# Antibody recognition of a SnoaL-like protein

The target is a SnoaL-like domain-containing protein from Sphingomonadales.

Target sequence: MTDRYADKPFLRLLDSYVLDAIGHLDAANQQWLISAEPSFRHQFGGEGGWREIVRQRMQFPPGMDAAIVETWEKGRVRYREGTGEEADPVAFANTFVDTNFPH

Starting antibody Fv, with heavy (HC) and light (LC) chains each numbered sequentially: VH: QVQLVQSGAEVKKPGASVKVSCKAFGYTFEDVFIHWVRQAPGQGLEWVGWINPKNGKTNYAQKFQGRVTMTRDTSISTAYMELSRLRSDDTAVYYCARDLYLSYAFHIWGQGTMVTVSS VL: DIQMTQSPSSVSASVGDRVTIACRASESIDDDLNWYQQRPGKAPQLLIYAASRLKSGVPSRFSGSGSGTDFTLTINSLQPEDFATYYCQQNLRLPLTFGGGTKLEIK

Structure prediction before any mutation:
């Protein structure tokens, strides 16, 4: 299995941003991201927490979080209706990032 | 880069079958459904169906039920659409398209495969 | 099945014009409406989803509005690359259905 984040530290922040927006970023990852915020500010520029670093570097328009949540909620319902199974939030986040954000 | 690359144009006679391929790049093939959409010359877009590459489940538009078969080979990240008992009004460009995790909005499209059915 | 009706079927316009394209659903689809652009000889490309949300990278001169049954795509300050055919598509439920298209031509 290929390591998705090999030599791509910003990609981890992007996936985490989407996971956090939809309420599926686990506590261990949140704690690690917060603890690494000084390193992220050094590497990527910007101010504030890791989420603000992502917004600023990506120049997200207003309403990006709402768009992510709406896309997830609609997709999740349709996934269950179409397959009888629950959607995987990690697969969603990876797909959303790969489709919408250059990285 | 996320992209879908389709097989080349096909010319078929009525009654034959055609199988179009769609190879995925730049993402985890099993995570996202592949849809097929066709467009007759000078005409609009028509949804044919979808396949879930993870488990092979499909959903076909009723008009194609019994004539279309969608499959995939996860080892080469490739989806297939086979249409049988071809008739002249099946002449169309066939697109594969990827939605965003069953959003039913087609963010990524293949380049299209022209299928011509003529005597 | 949900029928999607677009109007007009074609429109002629000049660079810099404001163009409005209408799409009507045969029943309420809330905001489950997408817009696509198709240039001659090319695959369609998603412009707008959820009636009004621009896909990443789409210029801000494109906007979508509406909910329920009546929807509008607007192009402000038309550019040469905008001459194409535009399709609406409902994504409330299967089978997914498209409008008949609106061809935007240079005057």
């Amino acid at each position: 299995m290929t390591d998705r984040y090999a030599d791509k530290p910003f990609l981890r922040l992007l996936d985490s941003y989407v996971l956090d927006a939809i309420g599926h970023l686990d506590a261990a990852n949140q704690q690690w991201l917060i603890s690494a915020e000084p390193s992220f500010r050094h590497q990527f520029g910007g101010e504030g927490g890791w989420r603000e670093i992502v917004r600023q570097r990506m120049q997200f328009p207003p309403g990006m979080d709402a768009a992510i949540v709406e896309t997830w909620e609609k997709g999740r319902v349709r996934y269950r209706e179409g397959t009888g199974e629950e959607a995987d939030p990690v697969a969603f986040a990876n797909t959303f990032v790969d489709t919408n954000f250059p990285h | 880069q996320v992209q879908l690359v389709q097989s080349g144009a096909e010319v078929k006679k009525p009654g034959a079958s055609v199988k179009v391929s769609c190879k995925a790049f730049g993402y985890t093939f099993e995570d996202v459904f592949i849809h097929w959409v066709r467009q007759a010359p000078g005409q609009g877009l028509e949804w044919v169906g979808w396949i879930n590459p993870k488990n092979g489940k499909t959903n076909y538009a009723q008009k194609f039920q019994g004539r279309v078969t969608m499959t995939r080979d996860t080892s080469i990240s490739t989806a297939y659409m086979e249409l049988s008992r071809l008739r002249s009004d099946d002449t169309a460009v066939y697109y594969c398209a990827r939605d965003l995790y069953l959003s039913y909005a087609f963010h990524i499209w293949g380049q299209g495969t022209m299928v011509t059915v003529s005597s | 099945d949900i029928q999607m009706t677009q109007s007009p079927s074609s429109v002629s316009a000049s660079v810099g014009d404001r163009v409005t394209i209408a799409c009507r659903a045969s029943e309420s689809i809330d905001d489950d409406l997408n817009w696509y652009q198709q240039r001659p000889g090319k695959a369609p490309q998603l412009l707008i989803y959820a009636a009004s949300r621009l896909k990443s990278g789409v210029p801000s001169r494109f906007s979508g509005s509406g909910s329920g049954t009546d929807f509008t795509l607007t192009i402000n300050s038309l550019q040469p690359e905008d001459f194409a055919t535009y399709y609406c598509q409902q994504n409330l439920r299967l089978p997914l259905t498209f409008g008949g298209g609106t061809k935007l031509e240079i005057k």

All structures and outcomes here are computed predictions, unverified by measurement.

## 1. LC D31→N

LC D31, in CDR-L1, forms a salt bridge with target K74 but lies near the like-charged E70. Basically, LC D31→N pushes predicted binding upward, and this design becomes the baseline. Asparagine hydrogen-bonds to both target residues. A neutral amide probably suits this mixed-charge patch because it engages the lysine without repelling the glutamate.

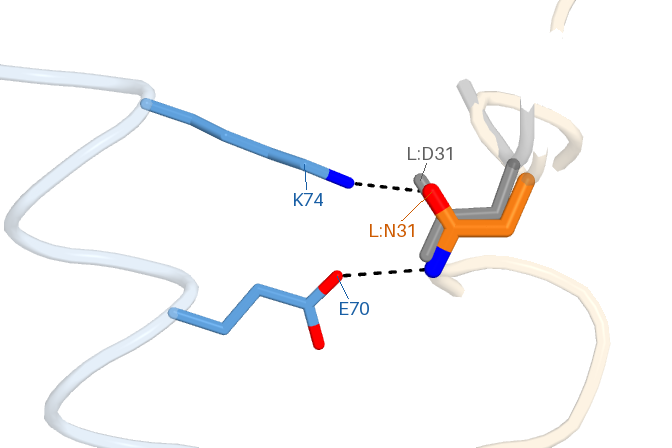
LC D31→N beside target E70 and K74, with the old side chain gray, the new one orange and target residues blue. Dashes in these pictures mark polar contacts in a single prediction; the description keeps to bonds found in a majority of the models.

## 2. HC K57→T, HC Y101→W, LC Y49→I, LC N91→Y

HC Y101, in CDR-H3, rests against target Y79, A87, A91 and F92 and hydrogen-bonds to the D88 backbone. The LC N91 backbone bonds to target R78. HC K57 grazes target G82, and framework residue LC Y49 brushes target A67 and T71.

Following these four mutations, the antibody is expected to bind less tightly, so the baseline stands. Tryptophan adds packing against target D88 and T95 but loses the hydrogen bond. LC Y91 keeps its bond and leans on target R78, while HC S103 loses its bond to that arginine. HC T57 and LC I49 make no lasting contact. The larger rings may disturb nearby hydrogen bonding, though no mutation can be singled out.

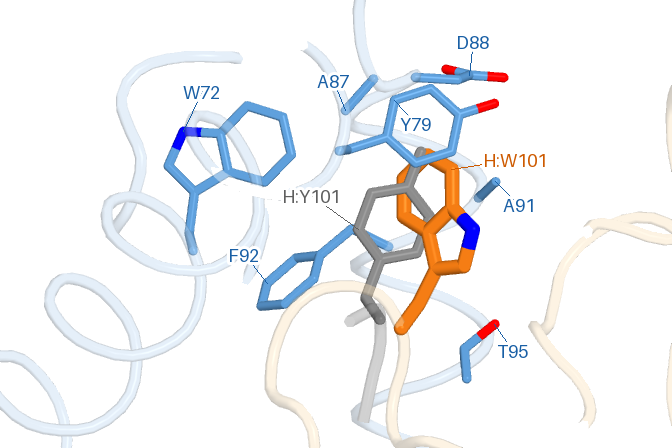
HC Y101→W among target Y79, D88, F92 and T95.

## 3. HC F33→Q, HC K54→M, LC R53→F, LC K55→S

In CDR-L2, LC R53 lies against target A67 and pairs with E70, while LC K55 skims target T99 and N100. HC F33 contacts target T83, and HC K54 just reaches target Y79.

This variant loses much of its predicted affinity and is discarded. It cannot be placed reliably on the target, so its contacts are unknown. Removing the salt bridge is one plausible cause.

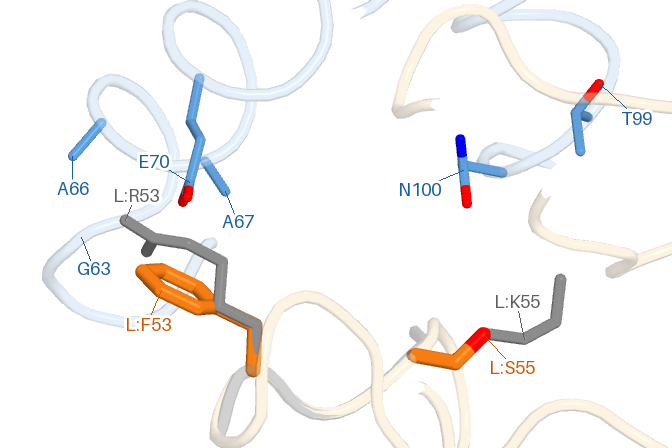
LC R53→F and LC K55→S, overlaid on the earlier design's pose, near target A67, E70, T99 and N100.

## 4. HC Y27→L, HC S103→T, LC Y49→R, LC R53→S

The HC S103 backbone bonds to target R78, and LC R53 pairs with target E70. HC Y27 grazes target D98, as LC Y49 does target A67 and T71.

In this variant, the modelled hold on the target is far weaker, and the baseline stays. Again no dependable pose emerges. The repeated loss of LC R53 is suggestive, but the accompanying mutations cloud the comparison.

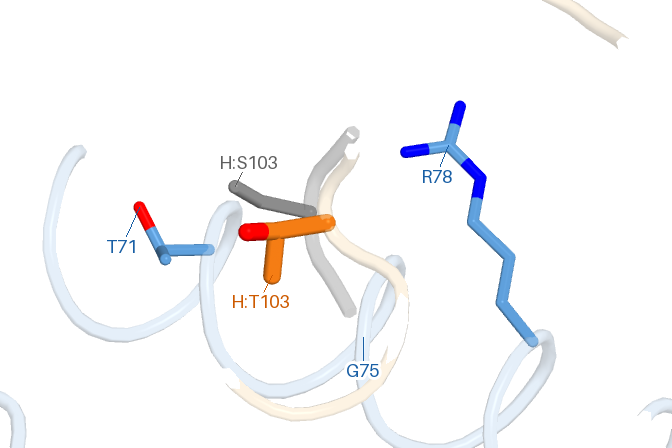
HC S103→T near target T71, G75 and R78.

## 5. LC R53→I

Here only the arginine contacting target A67 and E70 changes. It would seem that LC R53→I leaves predicted affinity far lower, and it is rejected. The complex has no reliable arrangement. Short, branched and uncharged, isoleucine cannot replace the salt bridge, which probably anchors the light chain.

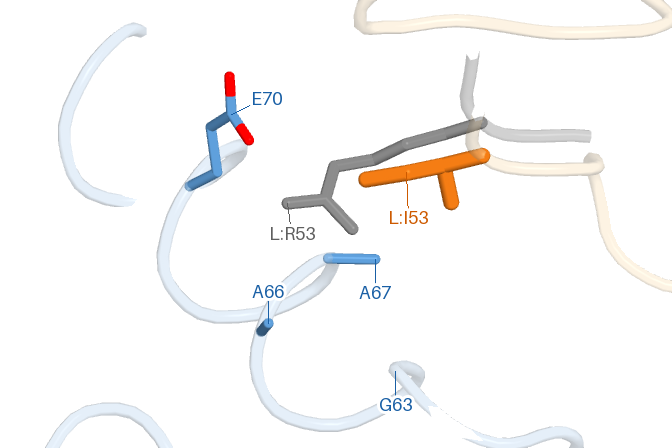
LC R53→I near target A66, A67 and E70.

## 6. HC Y101→N

HC Y101 sits among target Y79, A87, A91 and F92, bonded to the D88 backbone. According to the structural model, HC Y101→N decreases binding, so tyrosine stays. Asparagine retains only the contact with target F92. It is probably too small and polar for this largely hydrophobic pocket.

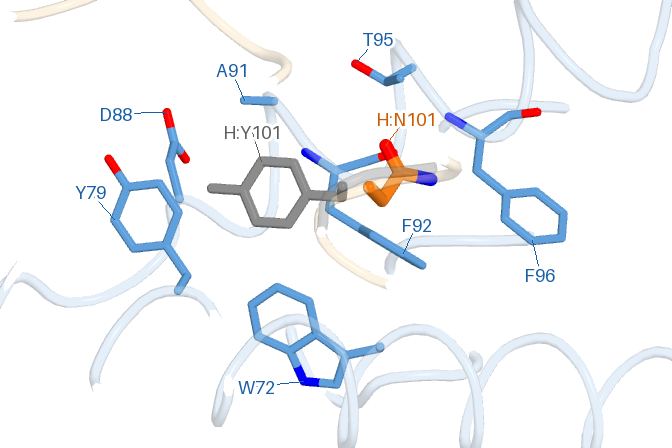
HC Y101→N among target Y79, D88, A91 and F92.

## 7. HC R98→A, HC L100→M, HC L102→I, LC R53→H

In CDR-H3, HC R98 hydrogen-bonds to target T99, HC L100 covers target T71, T95, F96 and T99, and HC L102 meets target R78 and Y79. LC R53 engages target A67 and E70.

Basically, these mutations push computed binding sharply downward, and none is kept. Alanine loses the hydrogen bond, methionine retains only target T95 and T99, and isoleucine only Y79. Histidine forms no salt bridge. That loss could suffice, although thinner CDR-H3 packing may contribute.

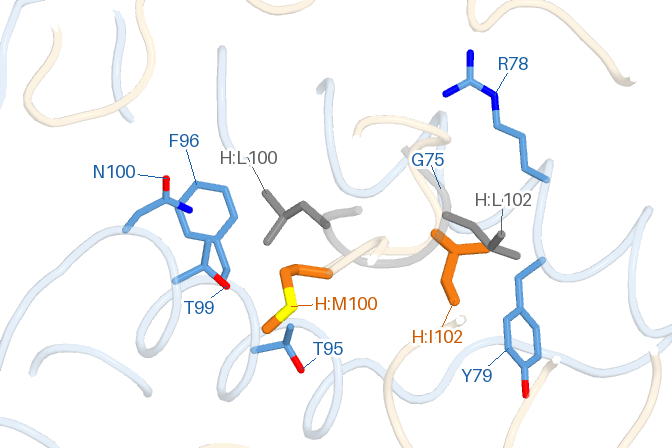
HC L100→M and HC L102→I near target R78, Y79, T95, F96 and T99.

## 8. HC L102→H

HC L102 lies against R78 and Y79 on a target helix. Following HC L102→H, the antibody is predicted to bind more tightly, giving a new baseline. Histidine keeps the same partners, while HC Y101 loses contact with target Y79. A flat, polar ring may suit these neighbors, but the contacts do not explain the gain.

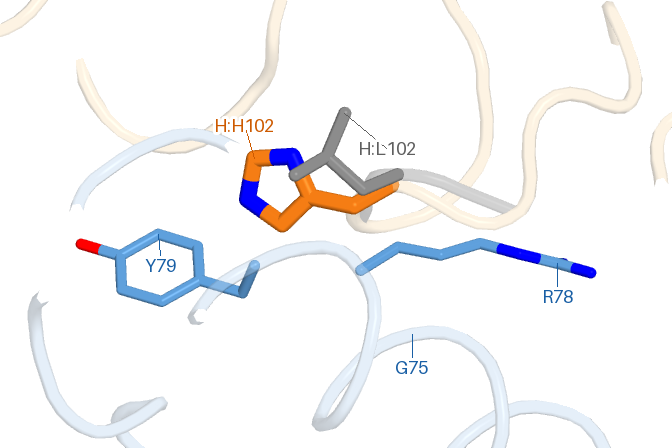
HC L102→H beside target G75, R78 and Y79.

## 9. HC Y101→F

HC Y101 now touches target A87, A91 and F92 and still bonds to the D88 backbone. The HC Y101→F variant roughly keeps its predicted affinity, and the baseline retains tyrosine. Phenylalanine gives up the hydrogen bond, preserves the packing and adds target W72. The new contact may offset the lost bond.

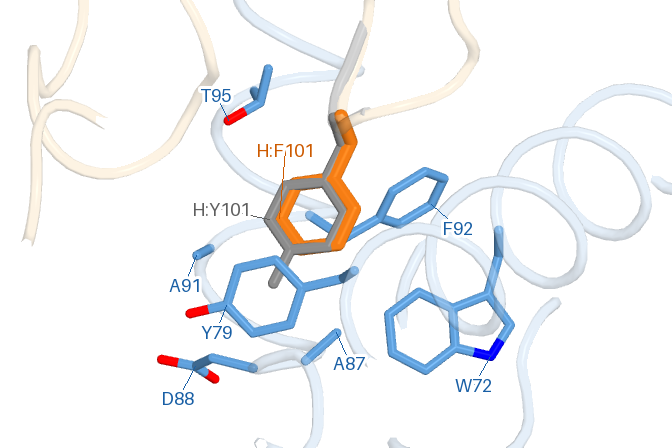
HC Y101→F among target W72, A87, D88, A91 and F92.

## 10. HC A105→S

HC A105, in CDR-H3, has no persistent target contact. In the HC A105→S variant, the modelled hold is essentially unchanged, and alanine stays. Serine also finds no partner on the target, which probably explains the tolerance.

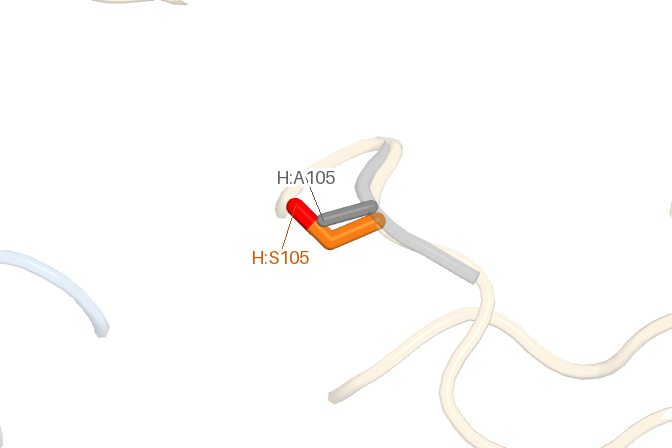
HC A105→S, with no target residue close enough to show.

## 11. HC H102→Y, HC S103→T, LC N31→D, LC K55→L

HC H102 contacts target R78 and Y79, and the HC S103 backbone bonds to that arginine. LC N31 bonds to target E70 and K74, while LC K55 skims target T99 and N100.

It would seem that this combination leaves predicted affinity lower, so the baseline holds. Tyrosine meets target G75 and Y79, threonine keeps the backbone bond and adds target T71, and leucine grazes target N100. Aspartate restores both the salt bridge to target K74 and the like charge near E70. Reversing design 1 probably accounts for some of the loss.

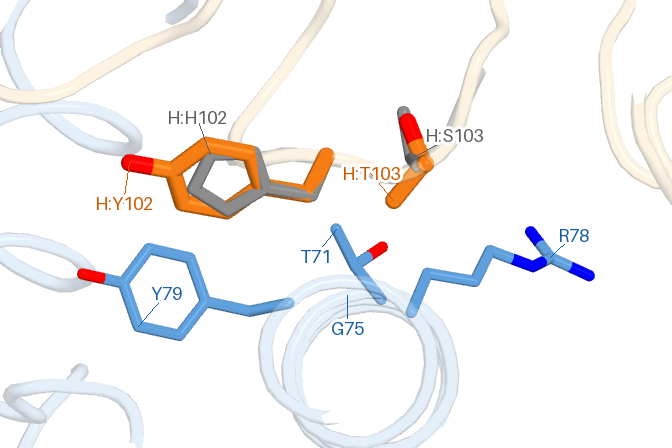
HC H102→Y and HC S103→T near target T71, G75, R78 and Y79.

## 12. HC K57→N

HC K57, in CDR-H2, only brushes target G82. According to the structural model, HC K57→N leaves binding about the same, and lysine stays. Asparagine makes no lasting contact, suggesting that this marginal touch contributes little here.

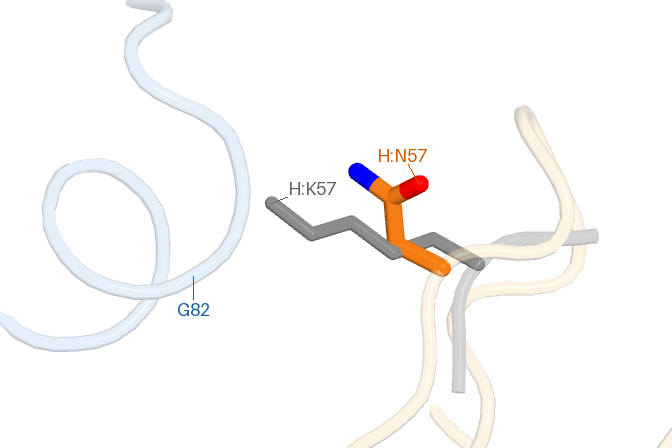
HC K57→N near target G82.

## 13. HC T28→N, HC N52→L, HC Y101→F, LC L92→R

HC T28 has no regular target partner, HC N52 grazes target T83, and LC L92 grazes target R78. HC Y101 occupies its pocket, bonded to the target D88 backbone.

Basically, the four mutations push predicted binding upward, and all enter the baseline. HC L52 now rests on target Y79, and HC F101 again reaches target W72. HC N28 and LC R92 gain no contacts. Nearby, HC F33 shifts from target T83 to Y79, and HC K57 settles against target G82 and T83. Since HC Y101→F alone is neutral, repacking around the new leucine is a plausible explanation, though no design isolates it.

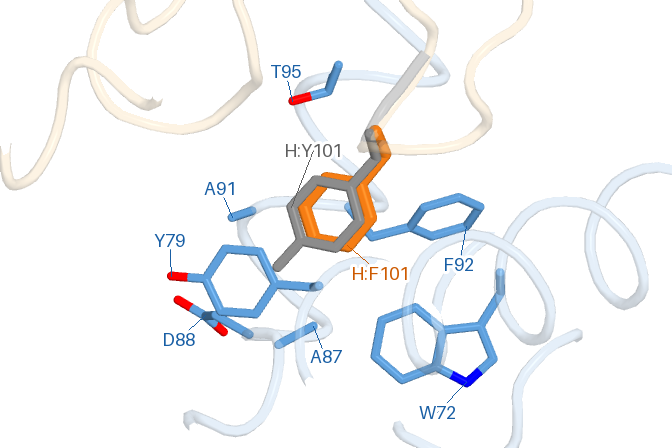
HC Y101→F near target W72, Y79, A87, A91 and F92.

## 14. HC H102→I

In this baseline, HC H102 lies against target G75 and Y79. Following HC H102→I, the antibody is expected to bind less tightly, so histidine remains. Isoleucine keeps both partners and adds target R78, so contacts alone do not explain the decline. As in design 8, the site seems to prefer a compact polar ring to an aliphatic chain.

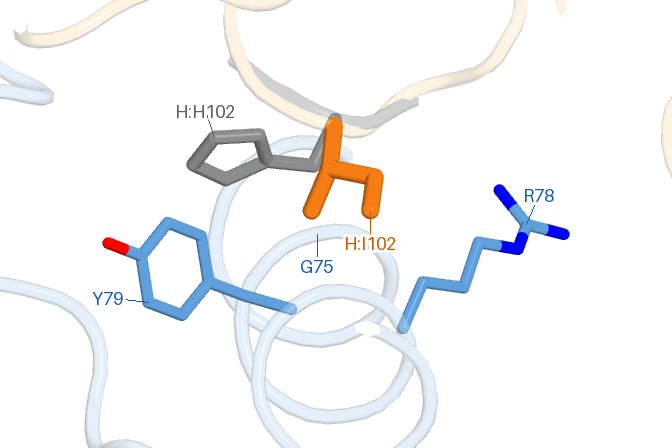
HC H102→I beside target G75, R78 and Y79.

## 15. HC K57→D, HC L100→I, HC F101→T, LC Y49→A

HC K57 contacts target G82 and T83, and HC L100 covers target T71, T95, F96 and T99. HC F101 nestles among target W72, A87, A91 and F92, while LC Y49 brushes target A67 and T71.

This variant loses a great deal of predicted affinity and is set aside. Isoleucine keeps only target T99, and threonine meets target F92, T95 and F96. Aspartate and alanine make little or no contact, and LC S56 loses its bond to the target N100 backbone. The β-branched replacements probably fill the hydrophobic surface poorly, though their share of the loss is unknown.

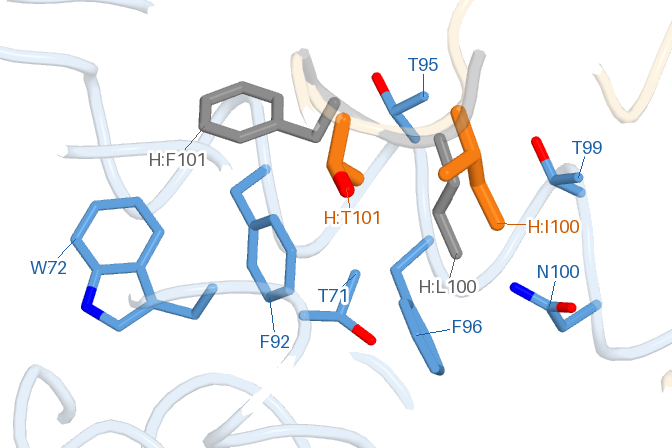
HC F101→T and HC L100→I near target T71, W72, F92, T95, F96 and T99.

## What the target wants from a binder

Design 13 is the best overall, with predicted binding far stronger than at the start and a confidently modelled interface. It carries HC T28→N, HC N52→L, HC Y101→F, HC L102→H, LC D31→N and LC L92→R.

Final sequence: VH: QVQLVQSGAEVKKPGASVKVSCKAFGYNFEDVFIHWVRQAPGQGLEWVGWILPKNGKTNYAQKFQGRVTMTRDTSISTAYMELSRLRSDDTAVYYCARDLFHSYAFHIWGQGTMVTVSS VL: DIQMTQSPSSVSASVGDRVTIACRASESIDNDLNWYQQRPGKAPQLLIYAASRLKSGVPSRFSGSGSGTDFTLTINSLQPEDFATYYCQQNRRLPLTFGGGTKLEIK

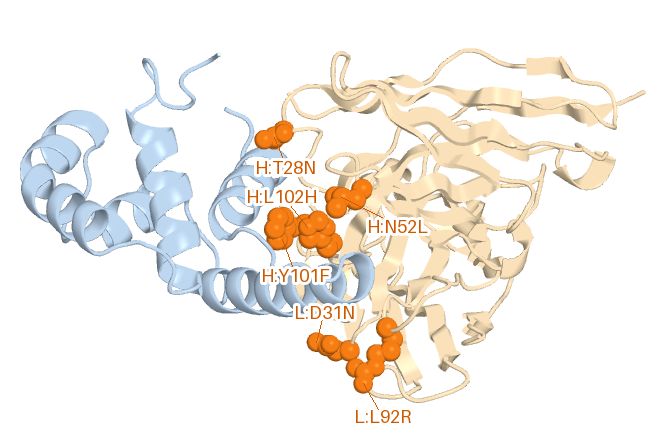
The final complex, with the target pale blue, the binder pale orange and side chains that differ from the start as orange spheres.

On the light chain, the predictions favor careful charge matching: arginine at LC 53 for target E70, and a neutral amide at LC 31 between target E70 and K74. LC D32, never varied, pairs with target K74 and R78.

In CDR-H3, they favor phenylalanine or tyrosine at HC 101 and histidine at HC 102. Support for arginine at HC 98 and leucine at HC 100 and HC 52 is less direct, coming from combined mutations.

The predictions argue against removing LC R53, placing an acid at LC 31, putting a small polar residue at HC 101, or using an aliphatic one at HC 102. Extra bulk is no sure gain either: tryptophan at HC 101 and tyrosine at HC 102 appear only in combinations predicted to bind more weakly.